# Reading a minibinder interface, edit by edit

The target is a B box-type domain-containing protein from Candidatus Verstraetearchaeota archaeon.

Target sequence: MSKIIIQDWILGSLIEGFKESLYVKLNLRCAKVAKCEICGEKDAVRICSRCHRLICENCTDNIWHVCVDCASVKRAIQEDYLRYLERVNKLVECIEQMSRKADCFRCPLLRDTLMRCLKAVKDLETLGKTEGYEKLAAEAYAVRSKLEDVAIRYLTKLVLSLDKEARK

Starting minibinder: MSAKRRVLRVFARFMNGKISWKELVRELKELASDFGFDFDDFDDDFSGDFNDDDKEFILNLLALLLR

In silico complex, binder last:
Amino acid sequence: MSKIIIQDWILGSLIEGFKESLYVKLNLRCAKVAKCEICGEKDAVRICSRCHRLICENCTDNIWHVCVDCASVKRAIQEDYLRYLERVNKLVECIEQMSRKADCFRCPLLRDTLMRCLKAVKDLETLGKTEGYEKLAAEAYAVRSKLEDVAIRYLTKLVLSLDKEARK
Amino acid sequence: MSAKRRVLRVFARFMNGKISWKELVRELKELASDFGFDFDDFDDDFSGDFNDDDKEFILNLLALLLR
Repeated sequence: MSKIIIQDWILGSLIEGFKESLYVKLNLRCAKVAKCEICGEKDAVRICSRCHRLICENCTDNIWHVCVDCASVKRAIQEDYLRYLERVNKLVECIEQMSRKADCFRCPLLRDTLMRCLKAVKDLETLGKTEGYEKLAAEAYAVRSKLEDVAIRYLTKLVLSLDKEARK
Repeated sequence: MSAKRRVLRVFARFMNGKISWKELVRELKELASDFGFDFDDFDDDFSGDFNDDDKEFILNLLALLLR
């Protein structure tokens, strides 16, 4: 019985070759008939890395190469971060003005706000680079550069003022 | 090199232990003098007592700027 099975593998290979050809045709047909899960019209050419849906070329975003729905979510997220950055920039402008005033210069709130804004803009810039949010990264860089100018002026004034007092 | 970058380099050398506090002060005074660096606030009435909070703020802000 086992010898018949072994010697039948040539004949079984022809039969299994037909079955394998049929399975291959069905699998290729299913793969080729797999439609975009967004539009339902075109053949899927990739899987969205974020939501894992099968998507066609037309439903694939050009920036992140995720589906158009996931790309819409990423754009909305960037807009929220841009609104937050705009509020941070207004605080930076206030810090710049108040840091020049003698009665505000040593305020603990001003110093703390400066530190928090600097951390926030550096984090937003990094996030923009990491997530491909080009506008966020560019605008965060601009706000960071302005805040660093303020911080450097502040530091230099403190160091030189502290040395003057120490020598008295 | 911009005045901003020169000042940051001086502070970086201080934080890395390459220069002392006295050397930091001397180099900052030279930068202010040589470039007409806008430190018009030098003549402001900065009359508060120096304390450990000022030193801590300086070191913490420098760590953040240079990171």

All structures and binding outcomes here are computed predictions, with no experimental measurements behind them.

## The binder's helices and the target's nonpolar face

In the binder, Phe11 rests on target Leu155 and Val159, Lys29 on target Leu160, and Leu61 among target Leu114, Met115, Ala151 and Leu155. (Throughout, numbers up to 67 denote binder residues, and higher ones the target's.) Does Phe11Tyr+Lys29Leu+Leu61Asn increase binding, decrease it or leave it unchanged?

Prediction: Binding decreases, so the starting design remains the incumbent, the best so far and the base for new edits. Tyr11 hydrogen-bonds to Thr156, but Asn61 keeps only Leu155. Polar groups probably suit these greasy sites poorly.

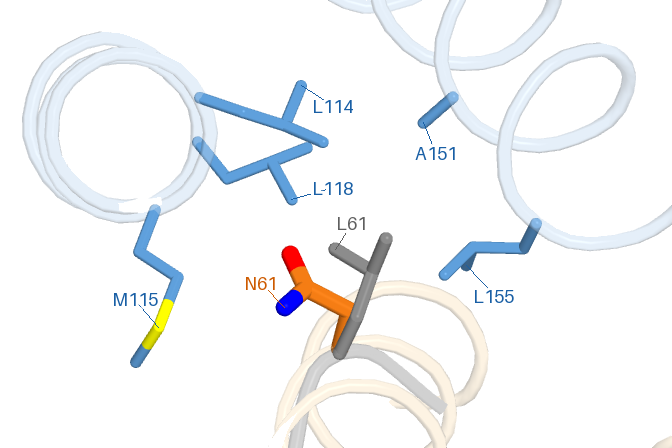
Leu61Asn, with the old side chain gray, the new one orange, and target residues including Leu114, Met115 and Leu155 blue. Here and below, any dashes link polar atoms that lie close in one sampled model; some don't hold up in repeat predictions, and the text doesn't count them.

Trp21 touches Val159, Phe39 touches Thr156, and Leu64 lies on Met115 and Leu118. Is Trp21Phe+Phe39Ala+Leu64Glu likely to harm binding?

Prediction: Yes, likely harmful. Phe21 still meets Val159, Ala39 loses Thr156, and Glu64 adds a salt bridge to Lys122. These contacts single out no culprit.

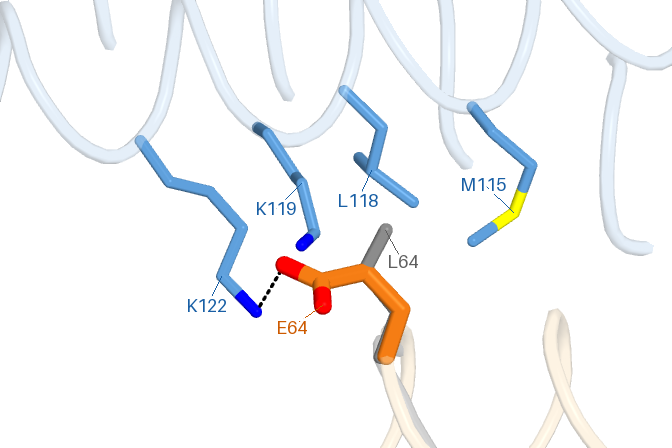
Leu64Glu beside target Met115, Leu118, Lys119 and Lys122.

Leu8 leans on Ile152, while Leu61 and Leu64 share Met115. Does Leu8Arg+Leu61Val+Leu64Ser favour binding or disfavour it?

Prediction: Strongly disfavours it. Arg8 pairs with Glu148, but Lys4 loses that partner. Val61 gives up Leu114 and Ala151, and Ser64 keeps only a backbone hydrogen bond. The shorter side chains probably leave nonpolar surface uncovered.

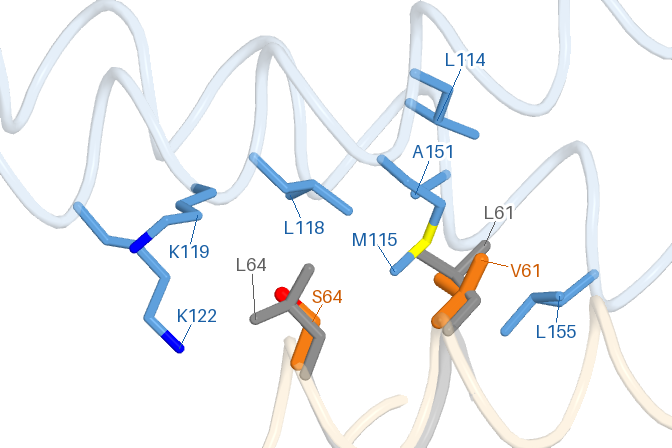
Leu61Val+Leu64Ser near target Leu114, Met115, Leu118 and Leu155.

Asp41 touches Lys157, Phe57 spans Arg111, Met115, Tyr154 and Leu158, and Leu61 sits against Leu114. Would you expect Asp41Gln+Phe57Trp+Leu61Trp to improve on the incumbent?

Prediction: No, a step backward. Trp61 adds Leu118 as Leu65 loses it, Trp57 retains only Arg111, and Gln41 disengages. The bulky rings may crowd helix 3.

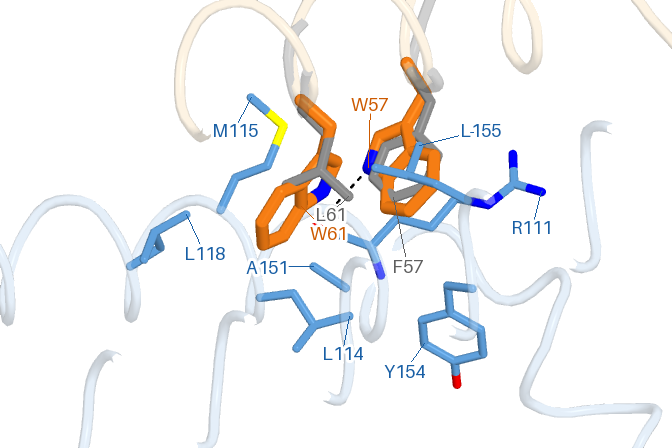
Phe57Trp+Leu61Trp near target Arg111, Met115, Leu118 and Tyr154.

Ile58, Leu61 and Leu62 converge on Leu155. How would you classify the effect of Ile58Arg+Leu61Phe+Leu62Val on binding?

Prediction: Greatly decreased. The binder cannot be placed reliably, so there are no contacts to read. Burying arginine's charge against leucines is one plausible cost.

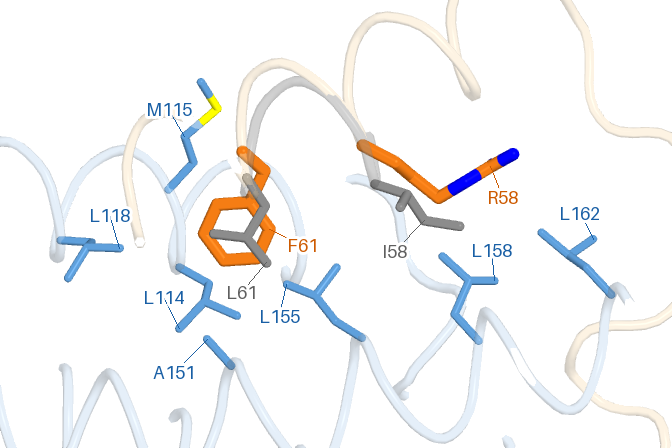
Ile58Arg+Leu61Phe with target Met115, Leu155 and Leu158.

Lys4 hydrogen-bonds to Ser145 and pairs with Glu148 and Asp149, Asp45 grazes Ala102, and Leu61 holds its nonpolar site. Is Lys4Ala+Asp45Lys+Leu61Ile likely to hurt binding?

Prediction: Yes, likely very harmful. The binder adopts a different pose, with none of the new residues in steady contact. Losing Lys4's charged anchor may contribute, as may reshaping position 61.

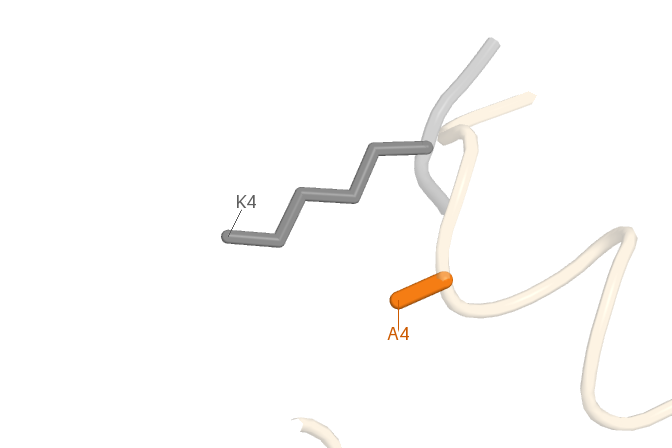
Lys4Ala, with the old binder laid onto the new pose and no target residue near enough to draw.

## Around target Leu155 to Leu160

Trp21 covers Val159, while Phe42 and Lys29 meet Leu160, the lysine near the similarly charged Arg167. Does Trp21Met+Lys29Glu+Phe42Asp favour binding or disfavour it?

Prediction: Disfavours it. Glu29 removes the like-charge pairing, but Met21 only brushes Val159 and Asp42 leaves Leu160. Lost aromatic packing probably outweighs any electrostatic relief.

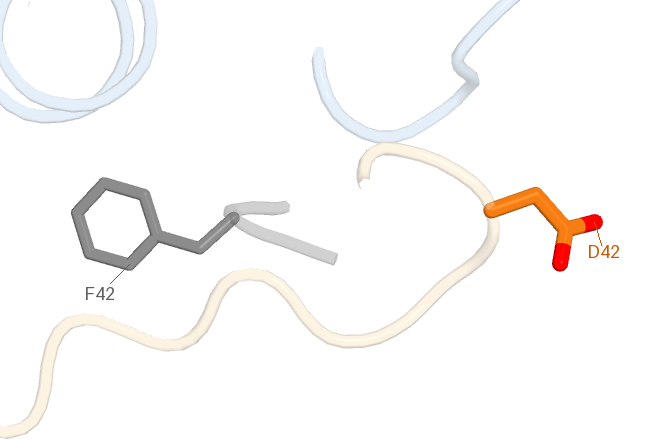
Phe42Asp, with the old binder overlaid on the new pose and no target residue close enough to show.

Phe11 covers Leu155 and Val159, Val25 touches Asp163, and Asp38 skims Arg153. Would Phe11Glu+Val25Ala+Asp38Asn improve on the incumbent?

Prediction: No, a large step backward. Glu11 meets Thr156 instead, and Ala25 and Asn38 make no lasting contact. A carboxylate is probably a poor substitute for a ring on this nonpolar patch.

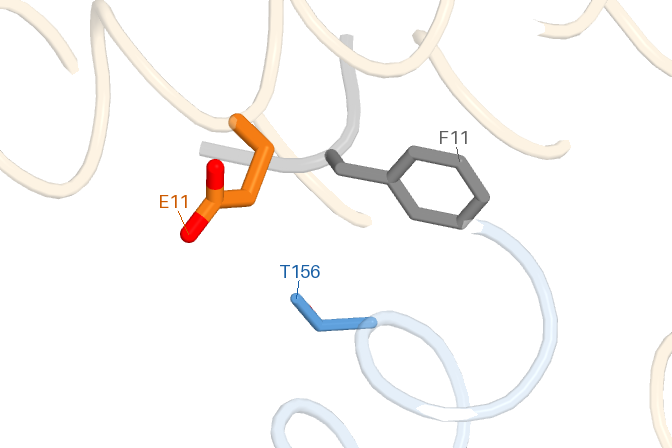
Phe11Glu beside target Thr156, with the old binder laid onto the new pose.

Asp41 touches Lys157, Asp44 has no steady partner, and Leu62 meets Leu155. Does Asp41Gln+Asp44Val+Leu62Val raise binding, lower it or leave it unchanged?

Prediction: About unchanged, and the incumbent stays. Gln41 releases Lys157, Val44 picks up Lys157 and Phe105, and Val62 keeps Leu155. Gains and losses may cancel.

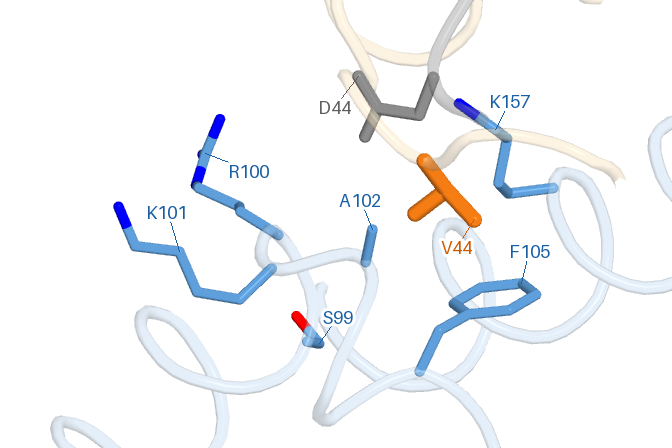
Asp44Val near target Ala102, Phe105 and Lys157.

Leu28 contacts Thr156 and Val159, Asp54 pairs with Arg106 and Arg111, and Leu65 touches Leu118, Glu148 and Ala151. Is Leu28Met+Asp54Glu+Leu65Phe likely to harm binding?

Prediction: Yes, likely by a wide margin. The pose shifts, Met28 loses Val159, Glu54 loses Arg111, and Phe65 loses Ala151. Preserving charge or greasiness seems insufficient when shape changes.

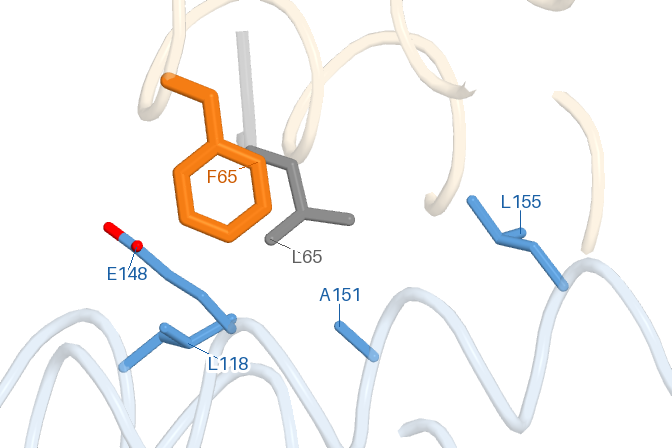
Leu65Phe among target Leu118, Glu148, Ala151 and Leu155.

## The binder's long loop and neighbouring helices

Phe39 rests on Thr156, Gly48 grazes Arg106 and Glu165, and Ile58 contacts Leu155 and Leu158. Does Phe39Ala+Gly48Glu+Ile58Leu favour binding or disfavour it?

Prediction: Favours it, and this candidate becomes the incumbent, carrying all three edits forward. Glu48 makes a backbone hydrogen bond to Arg106, Leu58 keeps both leucines, and Phe42 takes over Thr156 from position 39. The loop may settle more comfortably, though no edit can be credited alone.

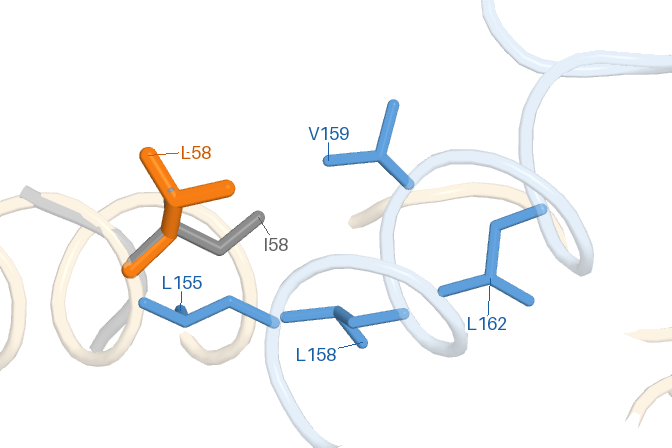
Ile58Leu beside target Leu155, Leu158, Val159 and Leu162.

Leu28 now touches Val159 and Leu160, Asp45 has no steady partner, and Phe46 nestles among Ala102, Phe105, Lys157, Ser161 and Leu162. Would you expect Leu28Glu+Asp45Ala+Phe46Tyr to beat the new incumbent?

Prediction: No, it falls far behind. Glu28 trades its packing for a hydrogen bond to Thr156, Ala45 stays free, and Tyr46 holds only Ala102, hydrogen-bonding to its backbone. These bonds probably cannot repay the lost nonpolar contact.

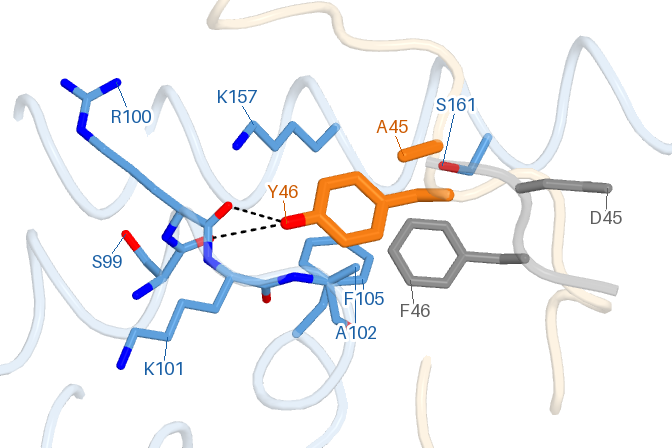
Asp45Ala+Phe46Tyr near target Ala102, Phe105, Lys157 and Ser161.

Phe37 brushes Arg153 and Thr156, Asp41 has a backbone hydrogen bond to Lys157, and Phe46 lies against Ala102 and Phe105. Does Phe37Tyr+Asp41Gln+Phe46Tyr increase binding, decrease it or neither?

Prediction: Decreases it. Tyr37 makes only glancing contact, Gln41 lets go, and Tyr46 gains Arg106 but loses Ala102 and Lys157. Glu48 also loses its bond to Arg106, suggesting a disturbed loop.

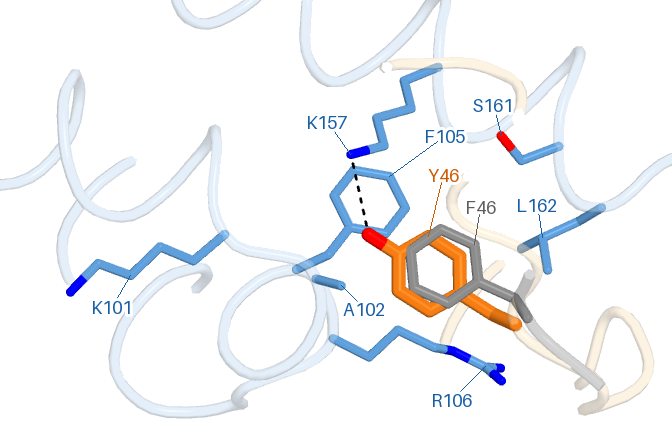
Phe46Tyr near target Phe105, Arg106, Ser161 and Leu162.

Val7 touches Ile152, Phe46 occupies the site beside Phe105, and Leu61 reaches Leu114, Met115, Ala151 and Leu155. Is Val7Leu+Phe46Ile+Leu61Ile likely to be harmful?

Prediction: Yes, likely harmful. Leu7 keeps Ile152, but Ile46 retains only Phe105 and Leu162, and Ile61 only Met115 and Leu155. Isoleucine branches close to the backbone and may fill both sites less well.

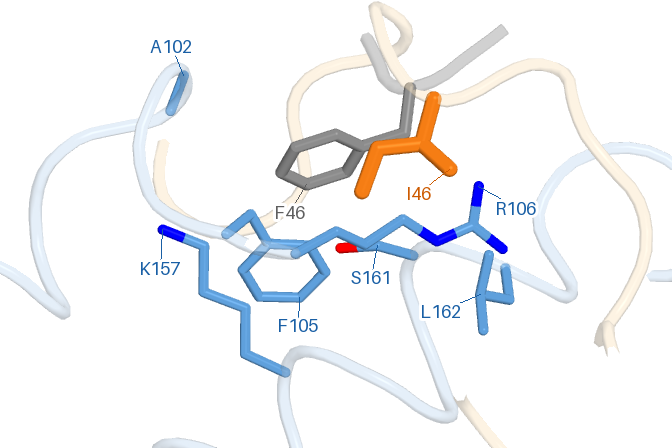
Phe46Ile near target Ala102, Phe105 and Leu162.

Phe37 skims Arg153 and Thr156, Asn60 grazes Met115, and Leu64 lies across Met115, Leu118 and Lys119, with a backbone hydrogen bond to Lys122. Does Phe37Tyr+Asn60Ser+Leu64Glu favour binding or disfavour it?

Prediction: Favours it, and all three edits join the incumbent. Tyr37 settles onto Arg153 and Thr156, hydrogen-bonding to the arginine's backbone, while Ser60 stays peripheral. Glu64 keeps leucine's contacts and adds a salt bridge to Lys122, plausibly suiting a site where nonpolar surface meets positive charge. Phe37Tyr and Leu64Glu each appear in an earlier losing candidate, so context seems to matter.

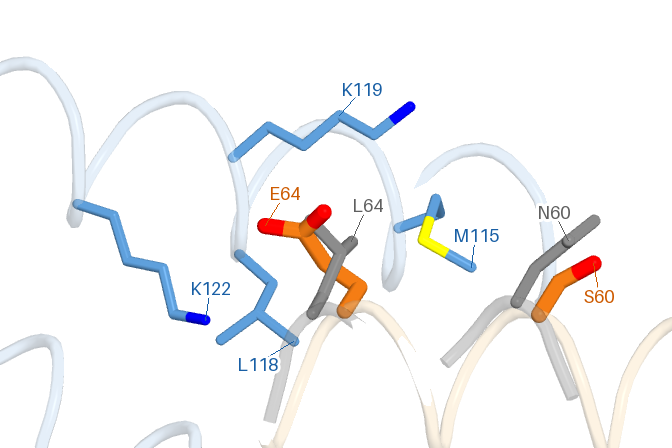
Asn60Ser+Leu64Glu beside target Met115, Leu118, Lys119 and Lys122.

Trp21 now covers Val159 and Leu162 and hydrogen-bonds to Asp163. Phe42 touches Thr156, Lys157 and Leu160, and Leu62 meets Leu155. Would Trp21Met+Phe42Trp+Leu62Phe be an improvement?

Prediction: No, a major setback. No trustworthy binding arrangement emerges. Removing one ring while adding bulk elsewhere may spoil the fit, but there are no contacts to confirm this.

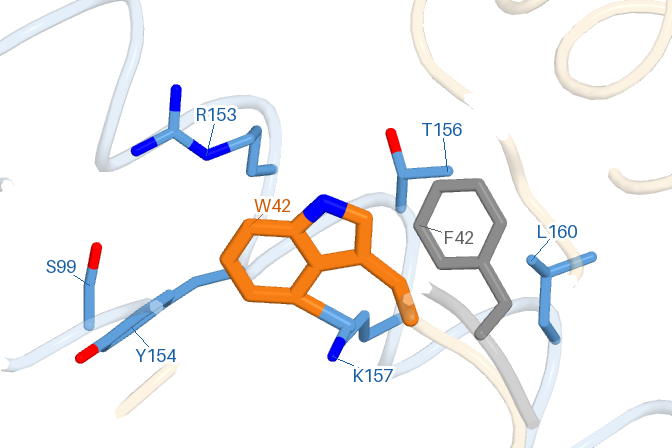
Phe42Trp with target Arg153, Thr156, Lys157 and Leu160.

Phe14 has no steady target contact, Lys29 touches Leu160, and Phe50 spreads across Arg106, Leu158, Ser161, Leu162 and Glu165. How would you classify the effect of Phe14Tyr+Lys29Val+Phe50Pro on binding?

Prediction: Greatly decreased. Tyr14 remains unengaged, Val29 scarcely reaches the target, and Pro50 keeps only Leu162. Asp41 and Asp44 also lose bonds to Lys157, so proline may distort the loop as well as remove a ring.

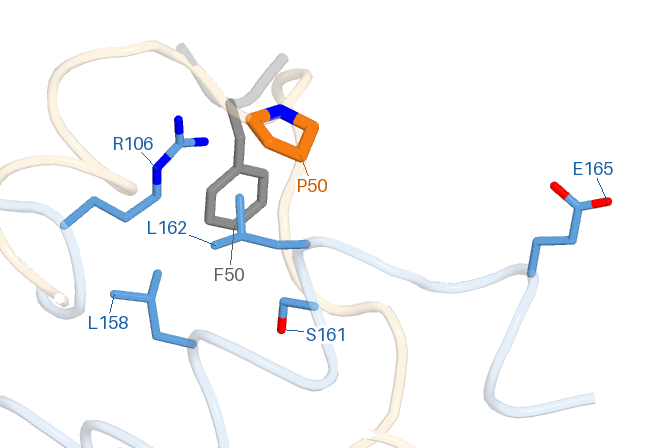
Phe50Pro near target Arg106, Leu158, Leu162 and Glu165.

## The whole interface

The best design carries Phe37Tyr+Phe39Ala+Gly48Glu+Ile58Leu+Asn60Ser+Leu64Glu. It is predicted to be far better than the start, and its interface is modelled with confidence.

Final sequence: MSAKRRVLRVFARFMNGKISWKELVRELKELASDFGYDADDFDDDFSEDFNDDDKEFLLSLLAELLR

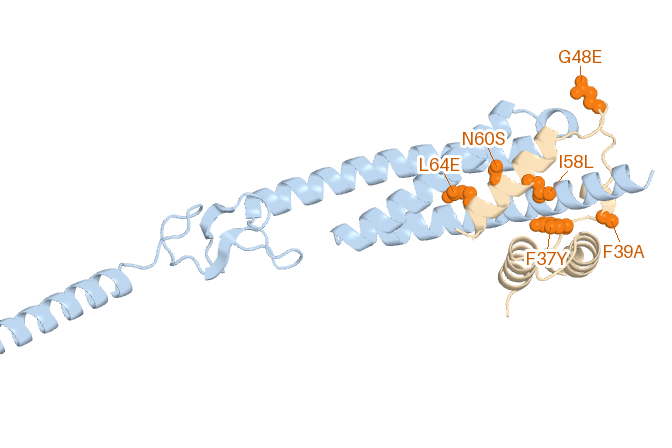
The final complex, with the target pale blue, the binder pale orange, and side chains that differ from the start as orange spheres.

What does this target want? Because the edits come in groups, each positional preference is an inference. The predictions favour closely fitted nonpolar side chains along the target helix from Ile152 to Leu162: aromatic Phe11, Trp21 and Phe57, and leucines at 28, 58 and 61. Leu61 also reaches Leu114 and Met115, and every candidate replacing it fares worse. In the loop, they favour phenylalanine at 42, 46 and 50.

Around this core, they favour complementary charges: Lys4 against Glu148 and Asp149, Asp54 against Arg106 and Arg111, and Glu64 against Lys122. Hydrogen bonds from Tyr37 and Glu48 accompany the predicted gains.

They argue against putting polar groups into the core, shrinking its side chains, or enlarging them to tryptophan, even when the exchange offers a new contact.